The target is an H-type lectin domain-containing protein from Bacteria, and the binder is a small designed protein of 90 residues.

Target sequence: MVSLGGVWGNHAGGWVELVSRIETGSKSIMFGGSNVYAYTISFGREFTSPPVVVASMGTAAGGTTQIDVKAYNITTKDFGLAFITNDGSKPNGVPAIANWIAVG

Starting binder sequence: SLSREEVLALVRKIEAGDLVKITKEEADILVEIAKERGGDVDEEAWQRMAKSSGKITPFMAYNAETDEVAVWLLDEKTGTFSKPVKFKLN

Backbone model:
């Protein structure tokens, strides 16, 4: 049995409903002179319990500045997503895209 | 077809610092506006990337500190942003 949702009993001819759900998304920003940018990302549909969220940098212009992405304050409805420069630099005019996946 | 006024109206609705995916038609119009306003345009580099065989997705943003609109092309296959096309909004 796939444990992507965990389920309970069978019905005649029955199916096991998968409980786990996957949402994915991205956040695209332009750094505008700060070393940190933080956002609230809402799930398209509320999870039954807080999901596991993994976020990662997708791409950034120039590729020279090391930008971290962190997911935090994960709830059933939303999570915080932060873009943070590793060196405290404050890029201005630098586009960045982060990707995330939530599994619950 | 989209007019320049319609595209500029879209630009004025974006929040500063948001990087917004736009259509190729919208990007082309913004590049024309940049050229007319004496903005920062490397047209040869832009066209080279716009005509590449990769999946090319345009983006725009507004920089409130400089009052500039910037437009990029992203090559989704390589994860590479172009040099931006830029112009003063106001």
């Amino acid at each position: 049995m796939v444990s992507l949702g965990g389920v309970w009993g069978n019905h005649a001819g029955g199916w096991v409903e998968l409980v786990s759900r996957i949402e994915t998304g991205s956040k695209s920003i332009m750094f505008g002179g700060s070393n940190v940018y933080a956002y609230t990302i809402s799930f398209g549909r509320e999870f039954t319990s807080p999901p596991v969220v993994v976020a990662s940098m997708g791409t950034a212009a120039g590729g020279t500045t090391q930008i971290d992405v962190k997911a935090y304050n994960i709830t059933t409805k939303d999570f915080g997503l932060a873009f943070i420069t590793n060196d405290g630099s404050k890029p201005n005019g630098v586009p960045a895209i982060a990707n995330w996946i939530a599994v619950g | 077809s989209l007019s320049r006024e319609e595209v500029l109206a879209l630009v004025r609705k974006i929040e500063a610092g948001d990087l917004v995916k736009i259509t190729k038609e919208e990007a082309d119009i913004l590049v024309e506006i940049a050229k007319e306003r004496g903005g920062d345009v490397d047209e040869e580099a832009w066209q080279r990337m716009a005509k590449s065989s990769g999946k090319i997705t345009p983006f725009m943003a507004y920089n409130a500190e400089t009052d500039e609109v910037a437009v990029w092309l992203l090559d989704e296959k390589t994860g590479t942003f172009s040099k931006p096309v830029k112009f003063k909004l106001n």

The structures here are computed models, and every verdict on binding comes from a computational model scoring those predicted interfaces, not from a measurement.

The first design makes three changes to the starting binder, which serves as the first incumbent. Asparagine goes in place of Asp18, a loop residue that only grazes the target's Ser28. Glutamine goes in place of Glu65, a loop residue hydrogen-bonded to the target's Asn92. Threonine goes in place of Leu74, a strand residue resting against the target's Thr59. Together they are predicted to destabilize the complex by a large margin, so the incumbent stays. The model settles on no reliable placement for this variant, so its new contacts can't be read. The set removes two negative charges and a greasy side chain, any of which may matter, and nothing here separates them.

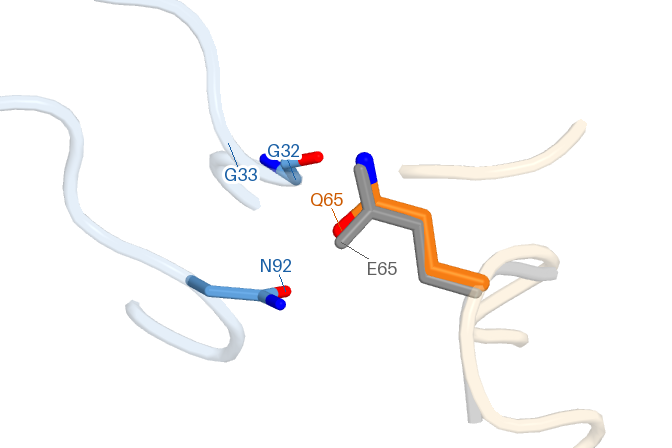
Glutamine in place of Glu65, laid onto the earlier design's pose near the target's Gly32, Gly33 and Asn92, with the old side chain gray, the new one orange and the target's residues blue. The close-ups each come from a single predicted structure, whose polar contacts are dashed; the text goes by what most predictions agree on, which may be fewer bonds.

The next design puts lysine in place of Gly79, a strand residue whose backbone hydrogen-bonds to the target's Thr59. The change is predicted to be harmless but no improvement, and the incumbent is kept. Lys79 makes the same backbone bond to Thr59. Since the contact never depended on a side chain, it is plausible that a long, charged one can be added here at little cost.

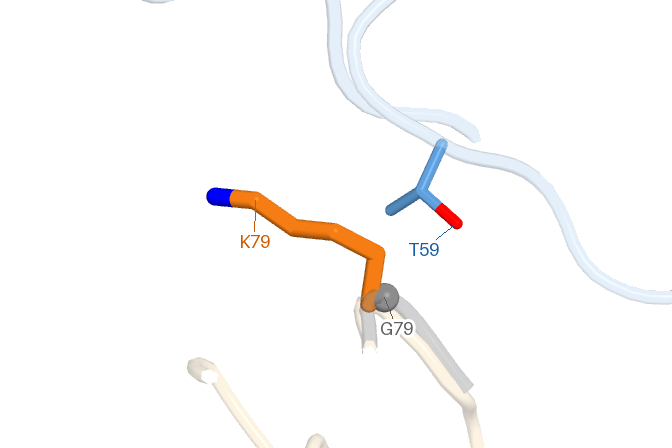
Lysine in place of Gly79, beside the target's Thr59.

Glu65 is now changed alone, with leucine in its place. The glutamate's hydrogen bond to the target's Asn92 is what stands to be lost. The predicted effect is neutral, and the incumbent remains. Leu65 has only slight contact with the target's Gly32, Gly33 and Asn92, and the hydrogen bond is gone. That bond probably contributes little to the predicted binding, perhaps because the loop sits at the margin of the interface.

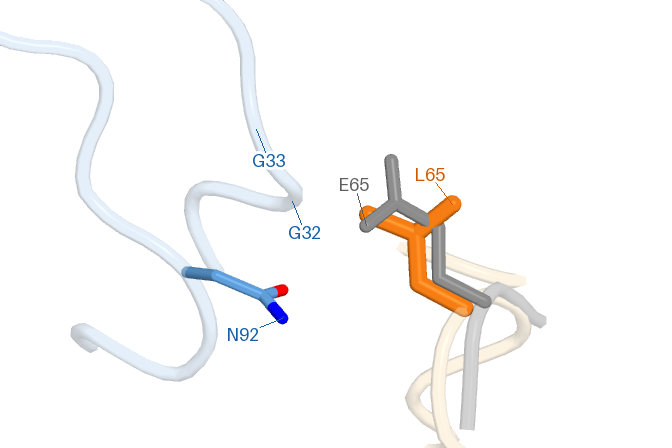
Leucine in place of Glu65, near the target's Gly32, Gly33 and Asn92.

Attention moves to the middle of a strand, where phenylalanine goes in place of Ala70. The alanine has no lasting contact with the target. This change is predicted to stabilize the complex, and the design becomes the incumbent, carrying Phe70 forward. The new ring lies against the target's Met30, Asn92 and Gly93. Nearby, the binder's Asn63 now hydrogen-bonds to the backbone of Gly32 and rests on that glycine, and Glu68 hydrogen-bonds to Asn92, while the backbone bond from Gly79 to Thr59 is lost. The likely gain is nonpolar bulk filling space that alanine left open.

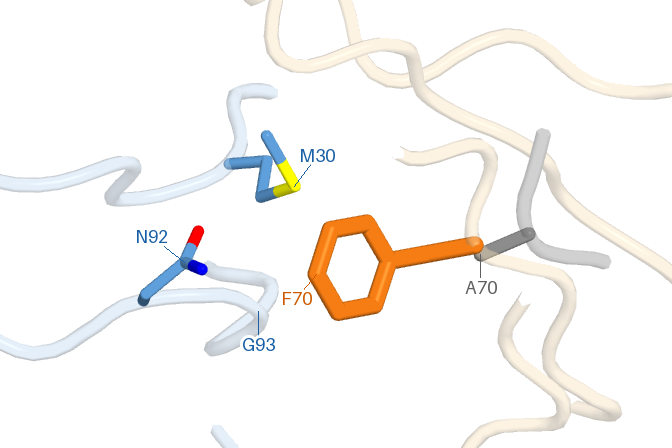
Phenylalanine in place of Ala70, against the target's Met30, Asn92 and Gly93.

Another design combines three changes. Leucine goes in place of Gly17, a loop residue paired backbone to backbone with the target's Met30. Histidine goes in place of Asn63, whose side chain hydrogen-bonds to Asn92 and to the backbone of Gly32. Tyrosine goes in place of Glu65, which now merely brushes Gly32. The combination is expected to hurt binding, and the incumbent holds. The contacts would not suggest it: Leu17 keeps its backbone pairing and adds contact with Gly32 and Tyr37, and His63 keeps both hydrogen bonds and touches Met30. Tyr65, however, finds no stable partner, and Glu68 loses its bond to Asn92. Crowding from three larger side chains is one possible reason, but the changes can't be told apart.

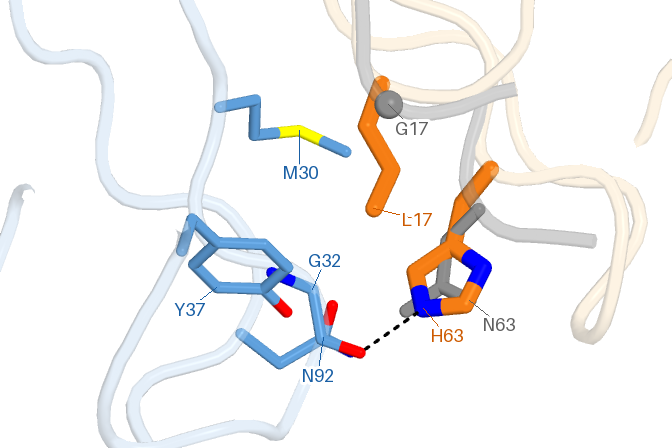
Histidine in place of Asn63 and leucine in place of Gly17, near the target's Met30, Gly32, Tyr37 and Asn92.

The following design returns to position 70, with leucine in place of Phe70, the ring set against Met30, Asn92 and Gly93. The predicted effect is close to nil, so Phe70 stays in the incumbent. Leu70 still covers Met30 but leaves Asn92 and Gly93, and the bonds from Asn63 to the backbone of Gly32 and from Glu68 to Asn92 disappear as well. That so much contact can go without a predicted penalty suggests that what counts most at this position is a nonpolar side chain over Met30.

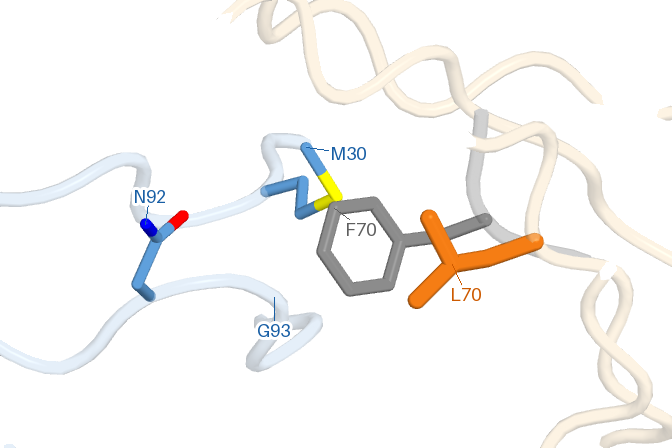
Leucine in place of Phe70, near the target's Met30, Asn92 and Gly93.

Three more changes arrive together: glutamine in place of Asn63, which bonds to Asn92 and the backbone of Gly32; alanine in place of Glu65, which grazes Gly32; and tryptophan in place of Leu74, which lightly touches Thr59 and Ile97. This design is predicted to be severely harmful, and the incumbent stands. No trustworthy pose emerges, so there are no new contacts to compare. Glutamine is longer than asparagine and tryptophan much larger than leucine, so a poor fit at either site could be responsible, but the design doesn't show which.

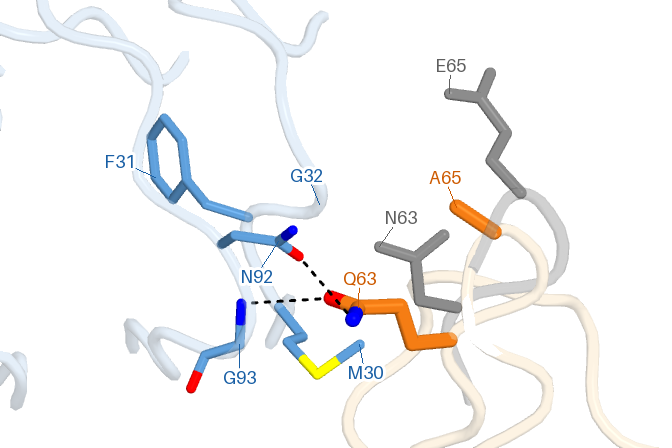
Glutamine in place of Asn63 and alanine in place of Glu65, near the target's Met30, Phe31, Gly32, Asn92 and Gly93.

One strand residue changes next, with aspartate in place of Phe59, whose ring sits against the target's Ile97. It is predicted to destabilize the complex strongly, and the incumbent is unchanged. The model no longer places the binder with any confidence. The inference is simple: a small, charged group replaces a large nonpolar one beside a greasy isoleucine, which offers it nothing to bond with.

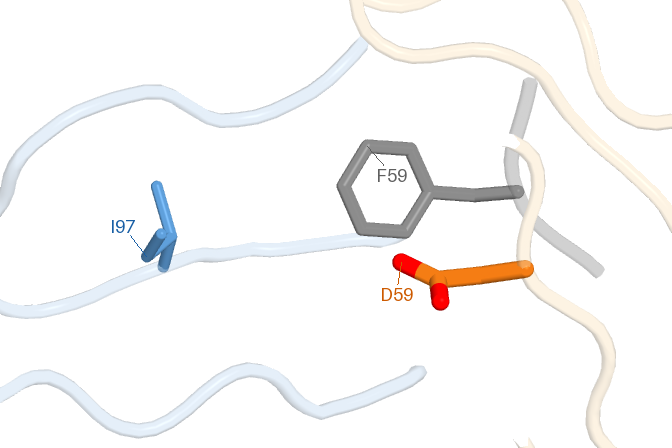
Aspartate in place of Phe59, facing the target's Ile97.

A subtler change puts isoleucine in place of Leu74, which has only light contact with Thr59 and Ile97. Even so, the predicted effect is negative and large, and the incumbent keeps its leucine. Ile74 still touches Ile97 faintly and loses Thr59. Contacts this weak don't account for a drop of that size. The two side chains are equally greasy and differ in shape, so the fit around this strand position may be what suffers.

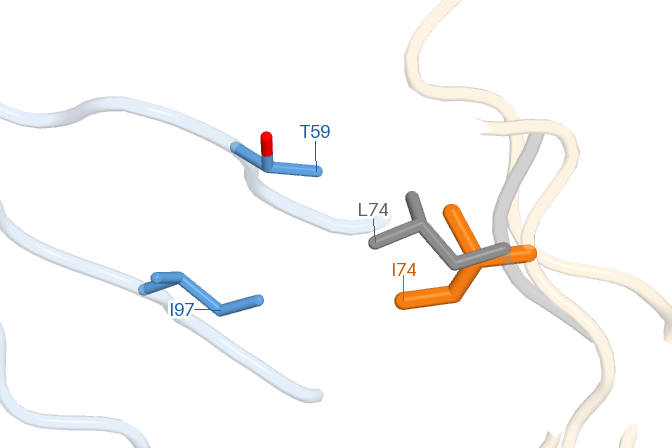
Isoleucine in place of Leu74, near the target's Thr59 and Ile97.

Glutamine in place of Glu68, leucine in place of Phe70 and tyrosine in place of Phe81 make up the next design. Glu68 hydrogen-bonds to Asn92, Phe70 covers Met30, Asn92 and Gly93, and Phe81 lies against Thr59, Ala61, Pro95 and Ile97. The set is expected to hurt badly, and the incumbent stays in place. Gln68 has no lasting contact, Leu70 keeps only Met30, and Tyr81 holds Thr59 and Pro95, gains Ala60 and gives up Ala61 and Ile97. Leucine at position 70 was harmless by itself, so suspicion falls on the other two changes or on the combination. A hydroxyl added in a greasy pocket is one candidate.

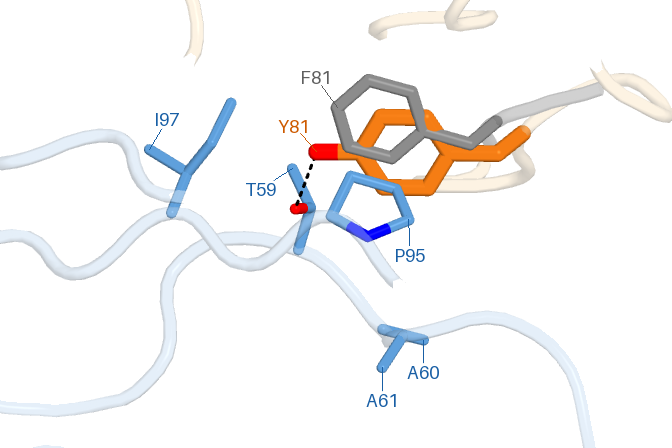
Tyrosine in place of Phe81, among the target's Thr59, Ala60, Ala61, Pro95 and Ile97.

Tyrosine is also tried in place of Leu19, a loop residue that pairs backbone to backbone with Ser28 while its side chain nestles against Ser28, Ile29, Pro95 and Ile97. The design is predicted to be very harmful, and Leu19 remains in the incumbent. No dependable pose is found. The leucine is in contact on several sides, so a larger, more polar side chain probably doesn't fit in its place.

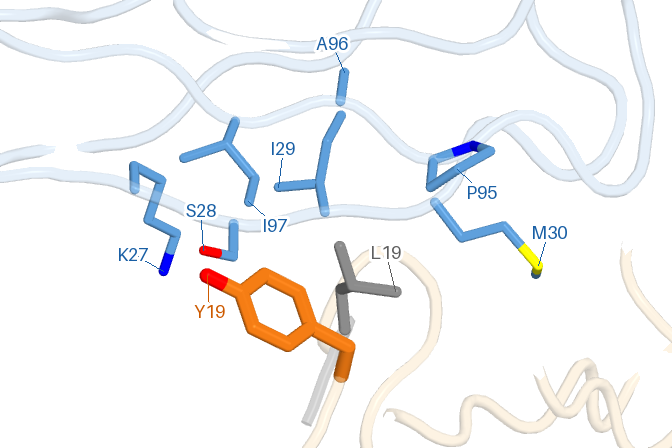
Tyrosine in place of Leu19, laid onto the earlier design's pose near the target's Lys27, Ser28, Ile29, Met30, Pro95, Ala96 and Ile97.

Its neighbor is tested as well, with tyrosine in place of Asp18, which has just a faint contact with Ser28. Again the change is predicted to destabilize the complex by a wide margin, and the incumbent is retained. The pose is too uncertain to read, and the old contact is too slight to explain the loss. One possibility is charge: the target's Lys27 is close by, and tyrosine gives up the aspartate's negative charge.

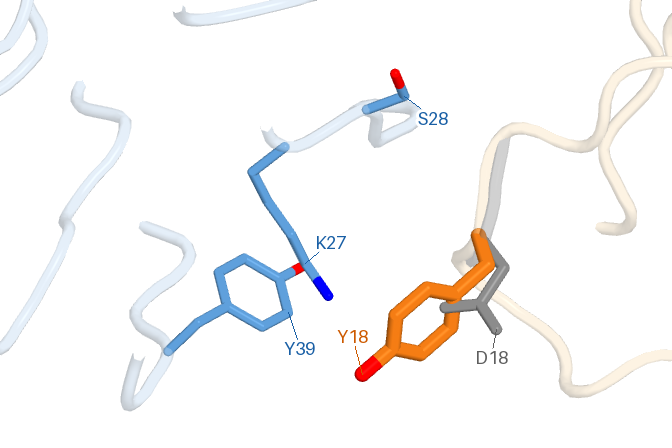
Tyrosine in place of Asp18, laid onto the earlier design's pose near the target's Lys27, Ser28 and Tyr39.

Phenylalanine now goes in place of Asn63, the strand residue that hydrogen-bonds to Asn92 and to the backbone of Gly32. The predicted effect is strongly negative, and the incumbent keeps its asparagine. The model gives no reliable arrangement. Phenylalanine can't form either of the side-chain hydrogen bonds and is much bulkier, which is reason enough to expect trouble in this polar spot.

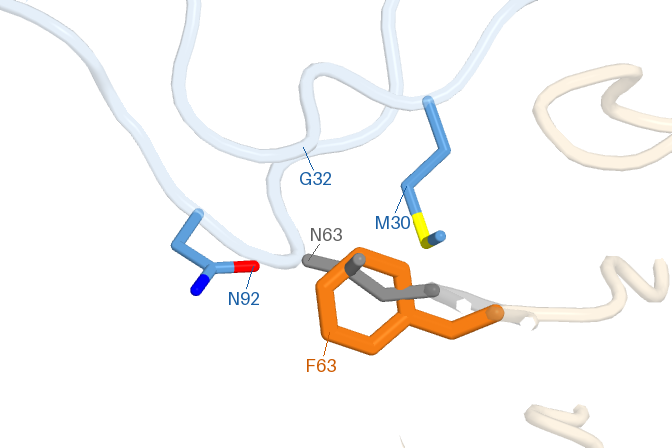
Phenylalanine in place of Asn63, near the target's Met30, Gly32 and Asn92.

In the loop before the first backbone pairing, leucine goes in place of Ala16, which has no steady contact with the target. The change is predicted to be helpful, and the incumbent now carries Leu16 along with Phe70. The leucine rests on Gly32, taking over from Asn63, which no longer leans on that glycine but keeps its hydrogen bonds. A longer nonpolar side chain probably covers surface that alanine couldn't reach.

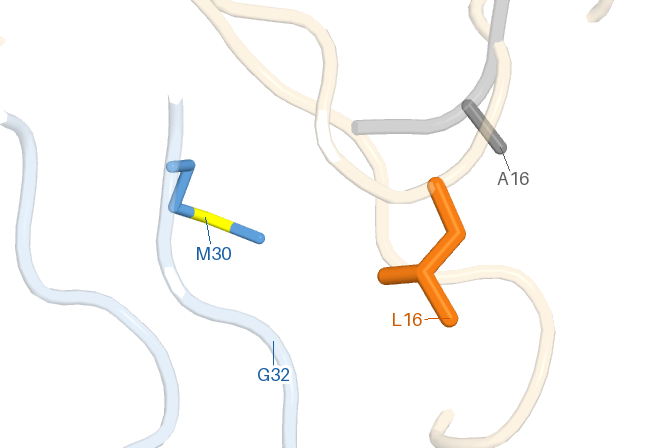
Leucine in place of Ala16, near the target's Met30 and Gly32.

A further design combines asparagine in place of Thr66, which skims Asn92; tyrosine in place of Phe70, which covers Met30 and Gly93; and leucine in place of Thr80, which skims Ala60. Together they are expected to hurt, and the incumbent stays. Asn66 and Leu80 touch just what their predecessors touched. Tyr70 keeps Met30 and Gly93 and adds a hydrogen bond to Asn92, and Leu74 now rests on Thr59, but the bonds from Asn63 to the backbone of Gly32 and from Glu68 to Asn92 are lost. Those losses may outweigh the gains, though the set leaves the cause open.

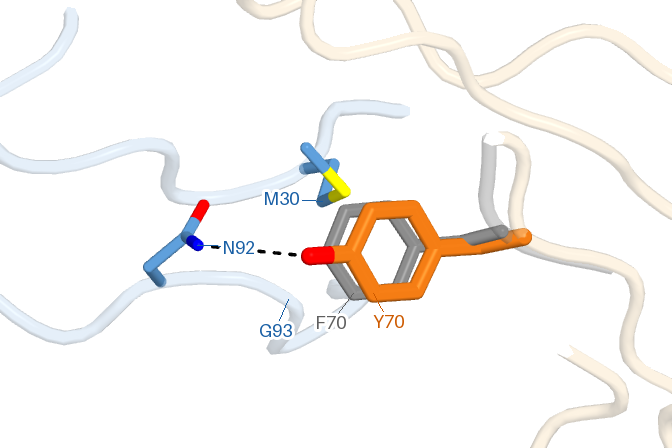
Tyrosine in place of Phe70, near the target's Met30, Asn92 and Gly93.

Proline in place of Leu16, glycine in place of Asp18 and aspartate in place of Asn63 form the next set. Leu16 rests on Gly32, Asp18 grazes Met30, and Asn63 bonds to Asn92 and the backbone of Gly32. The design is predicted to be heavily destabilizing, and the incumbent remains. Pro16 loses its contact, Gly18 skims Ser28, Ile29 and Met30, and Asp63 only brushes Met30 and Asn92, its hydrogen bonds gone. Glu68 also loses Asn92, while Leu74 and the backbone of Gly79 gain contact with Thr59. Replacing a neutral amide with a charged group at 63 may contribute, but no single change can be blamed.

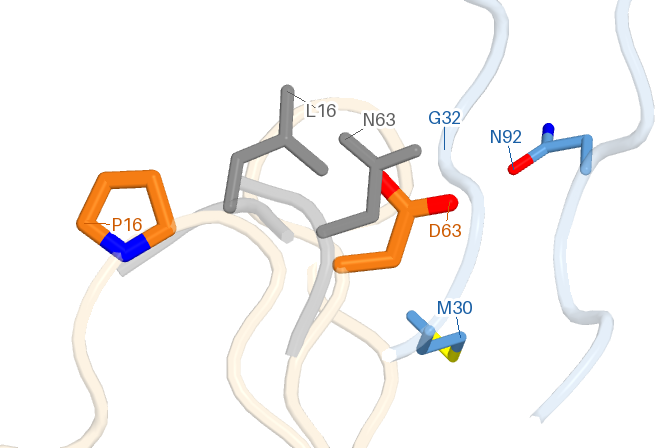
Aspartate in place of Asn63 and proline in place of Leu16, near the target's Met30, Gly32 and Asn92.

Tyrosine in place of Phe70 now appears by itself, where the phenylalanine covers Met30 and Gly93. The predicted effect is negative, so this change is enough to do harm alone, and the incumbent keeps Phe70. Tyr70 retains both contacts and gains a hydrogen bond to Asn92, while Trp72 loses its contact with Gly93. The new bond evidently doesn't pay for itself in the model; the cost of burying a polar hydroxyl is a possible reason.

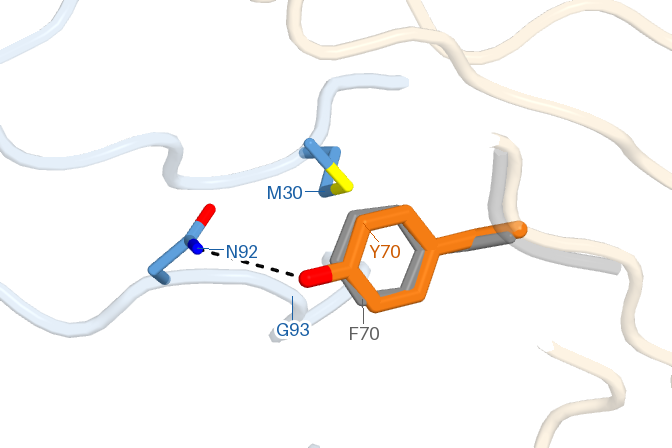
Tyrosine alone in place of Phe70, near the target's Met30, Asn92 and Gly93.

Lysine then goes in place of Ala61, a small strand residue seated on Met30. It is predicted to be very harmful, and the incumbent is kept. Lys61 still touches Met30, and Asp18 even forms a salt bridge with the target's Lys27, while Leu19 and Asn63 pick up contact with Met30. Against that, Leu16 leaves Gly32 and Gly17 loses its backbone pairing with Met30. A long, charged side chain probably forces the neighboring loop out of place.

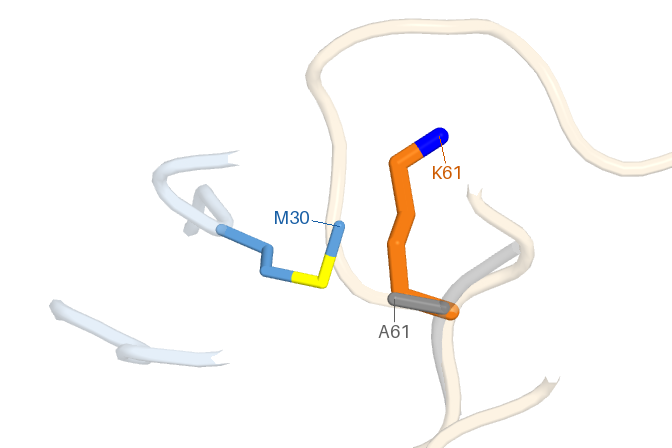
Lysine in place of Ala61, beside the target's Met30.

Another combined design puts tyrosine in place of Phe59, which sits on Ile97; phenylalanine in place of Trp72, which covers Met30, Gly93 and Pro95; and alanine in place of Gly79, now paired backbone to backbone with Ala60. The set is predicted to stabilize the complex, and all three changes enter the incumbent. Tyr59 stays on Ile97, Phe72 keeps Met30 and Pro95 but not Gly93, and Ala79 keeps its pairing and adds contact with Thr59. The backbone of Leu19 gains a further hydrogen bond to Ser28. The aromatic character at 59 and 72 is preserved, which fits the result, but the gain belongs to the set.

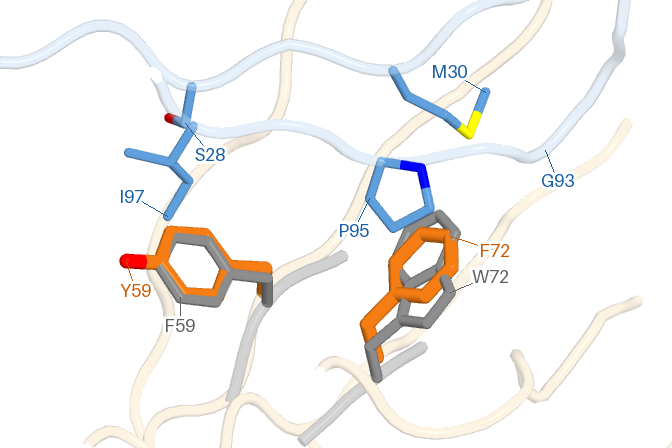
Phenylalanine in place of Trp72 and tyrosine in place of Phe59, near the target's Ser28, Met30, Gly93, Pro95 and Ile97.

This incumbent is the overall best, predicted to bind far better than the starting binder. It differs by Leu16, Tyr59, Phe70, Phe72 and Ala79.

Final binder sequence: SLSREEVLALVRKIELGDLVKITKEEADILVEIAKERGGDVDEEAWQRMAKSSGKITPYMAYNAETDEVFVFLLDEKTATFSKPVKFKLN

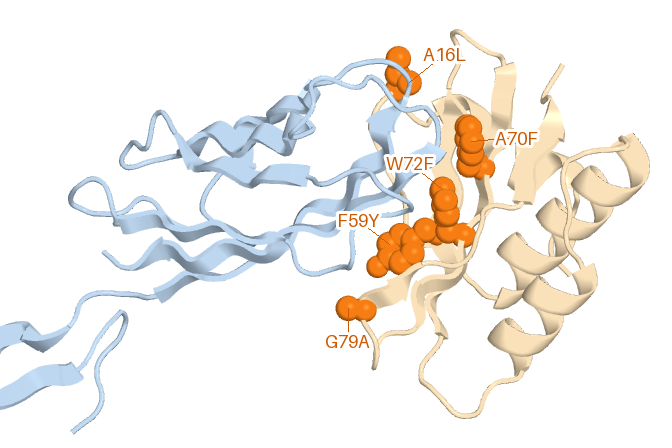
The whole final complex, with the target in pale blue, the binder in pale orange and the side chains that differ from the start as orange spheres.

Taken together, the predictions favor a binder that lays a mostly nonpolar face over the target's Met30, Pro95 and Ile97 and keeps a few polar contacts at the edge. Position 59 wants an aromatic ring against Ile97; aspartate there is predicted to be ruinous. Position 70 wants nonpolar bulk over Met30, where phenylalanine and leucine score alike and tyrosine is worse despite its extra hydrogen bond. Position 72 accepts phenylalanine, at least within the favorable set. Phe81 is best left alone, though the evidence against tyrosine comes from a mixed design.

The loop from 16 to 19 needs care. Leucine at 16 is favored for covering Gly32. Gly17 and Leu19 pair with the target's backbone at Met30 and Ser28, and Leu19 also fills a nonpolar pocket that tyrosine doesn't suit. Asp18 should stay: tyrosine alone is strongly disfavored, and the designs with asparagine or glycine also fare badly, though in company.

Asn63 is the polar anchor, bonding to Asn92 and the backbone of Gly32. Phenylalanine is clearly disfavored there, and histidine, glutamine and aspartate appear only in losing combinations. Position 61 should stay small, since lysine is predicted to do great harm. Leu74 should also stay, because even isoleucine is costly, for reasons the contacts don't reveal. There is more freedom at 65, where leucine is harmless, and at 79, where the backbone makes the key bond and lysine is tolerated. The main things to avoid are charge against the nonpolar patch, bulk in the tight spots, and trading a good nonpolar fit for one more hydrogen bond.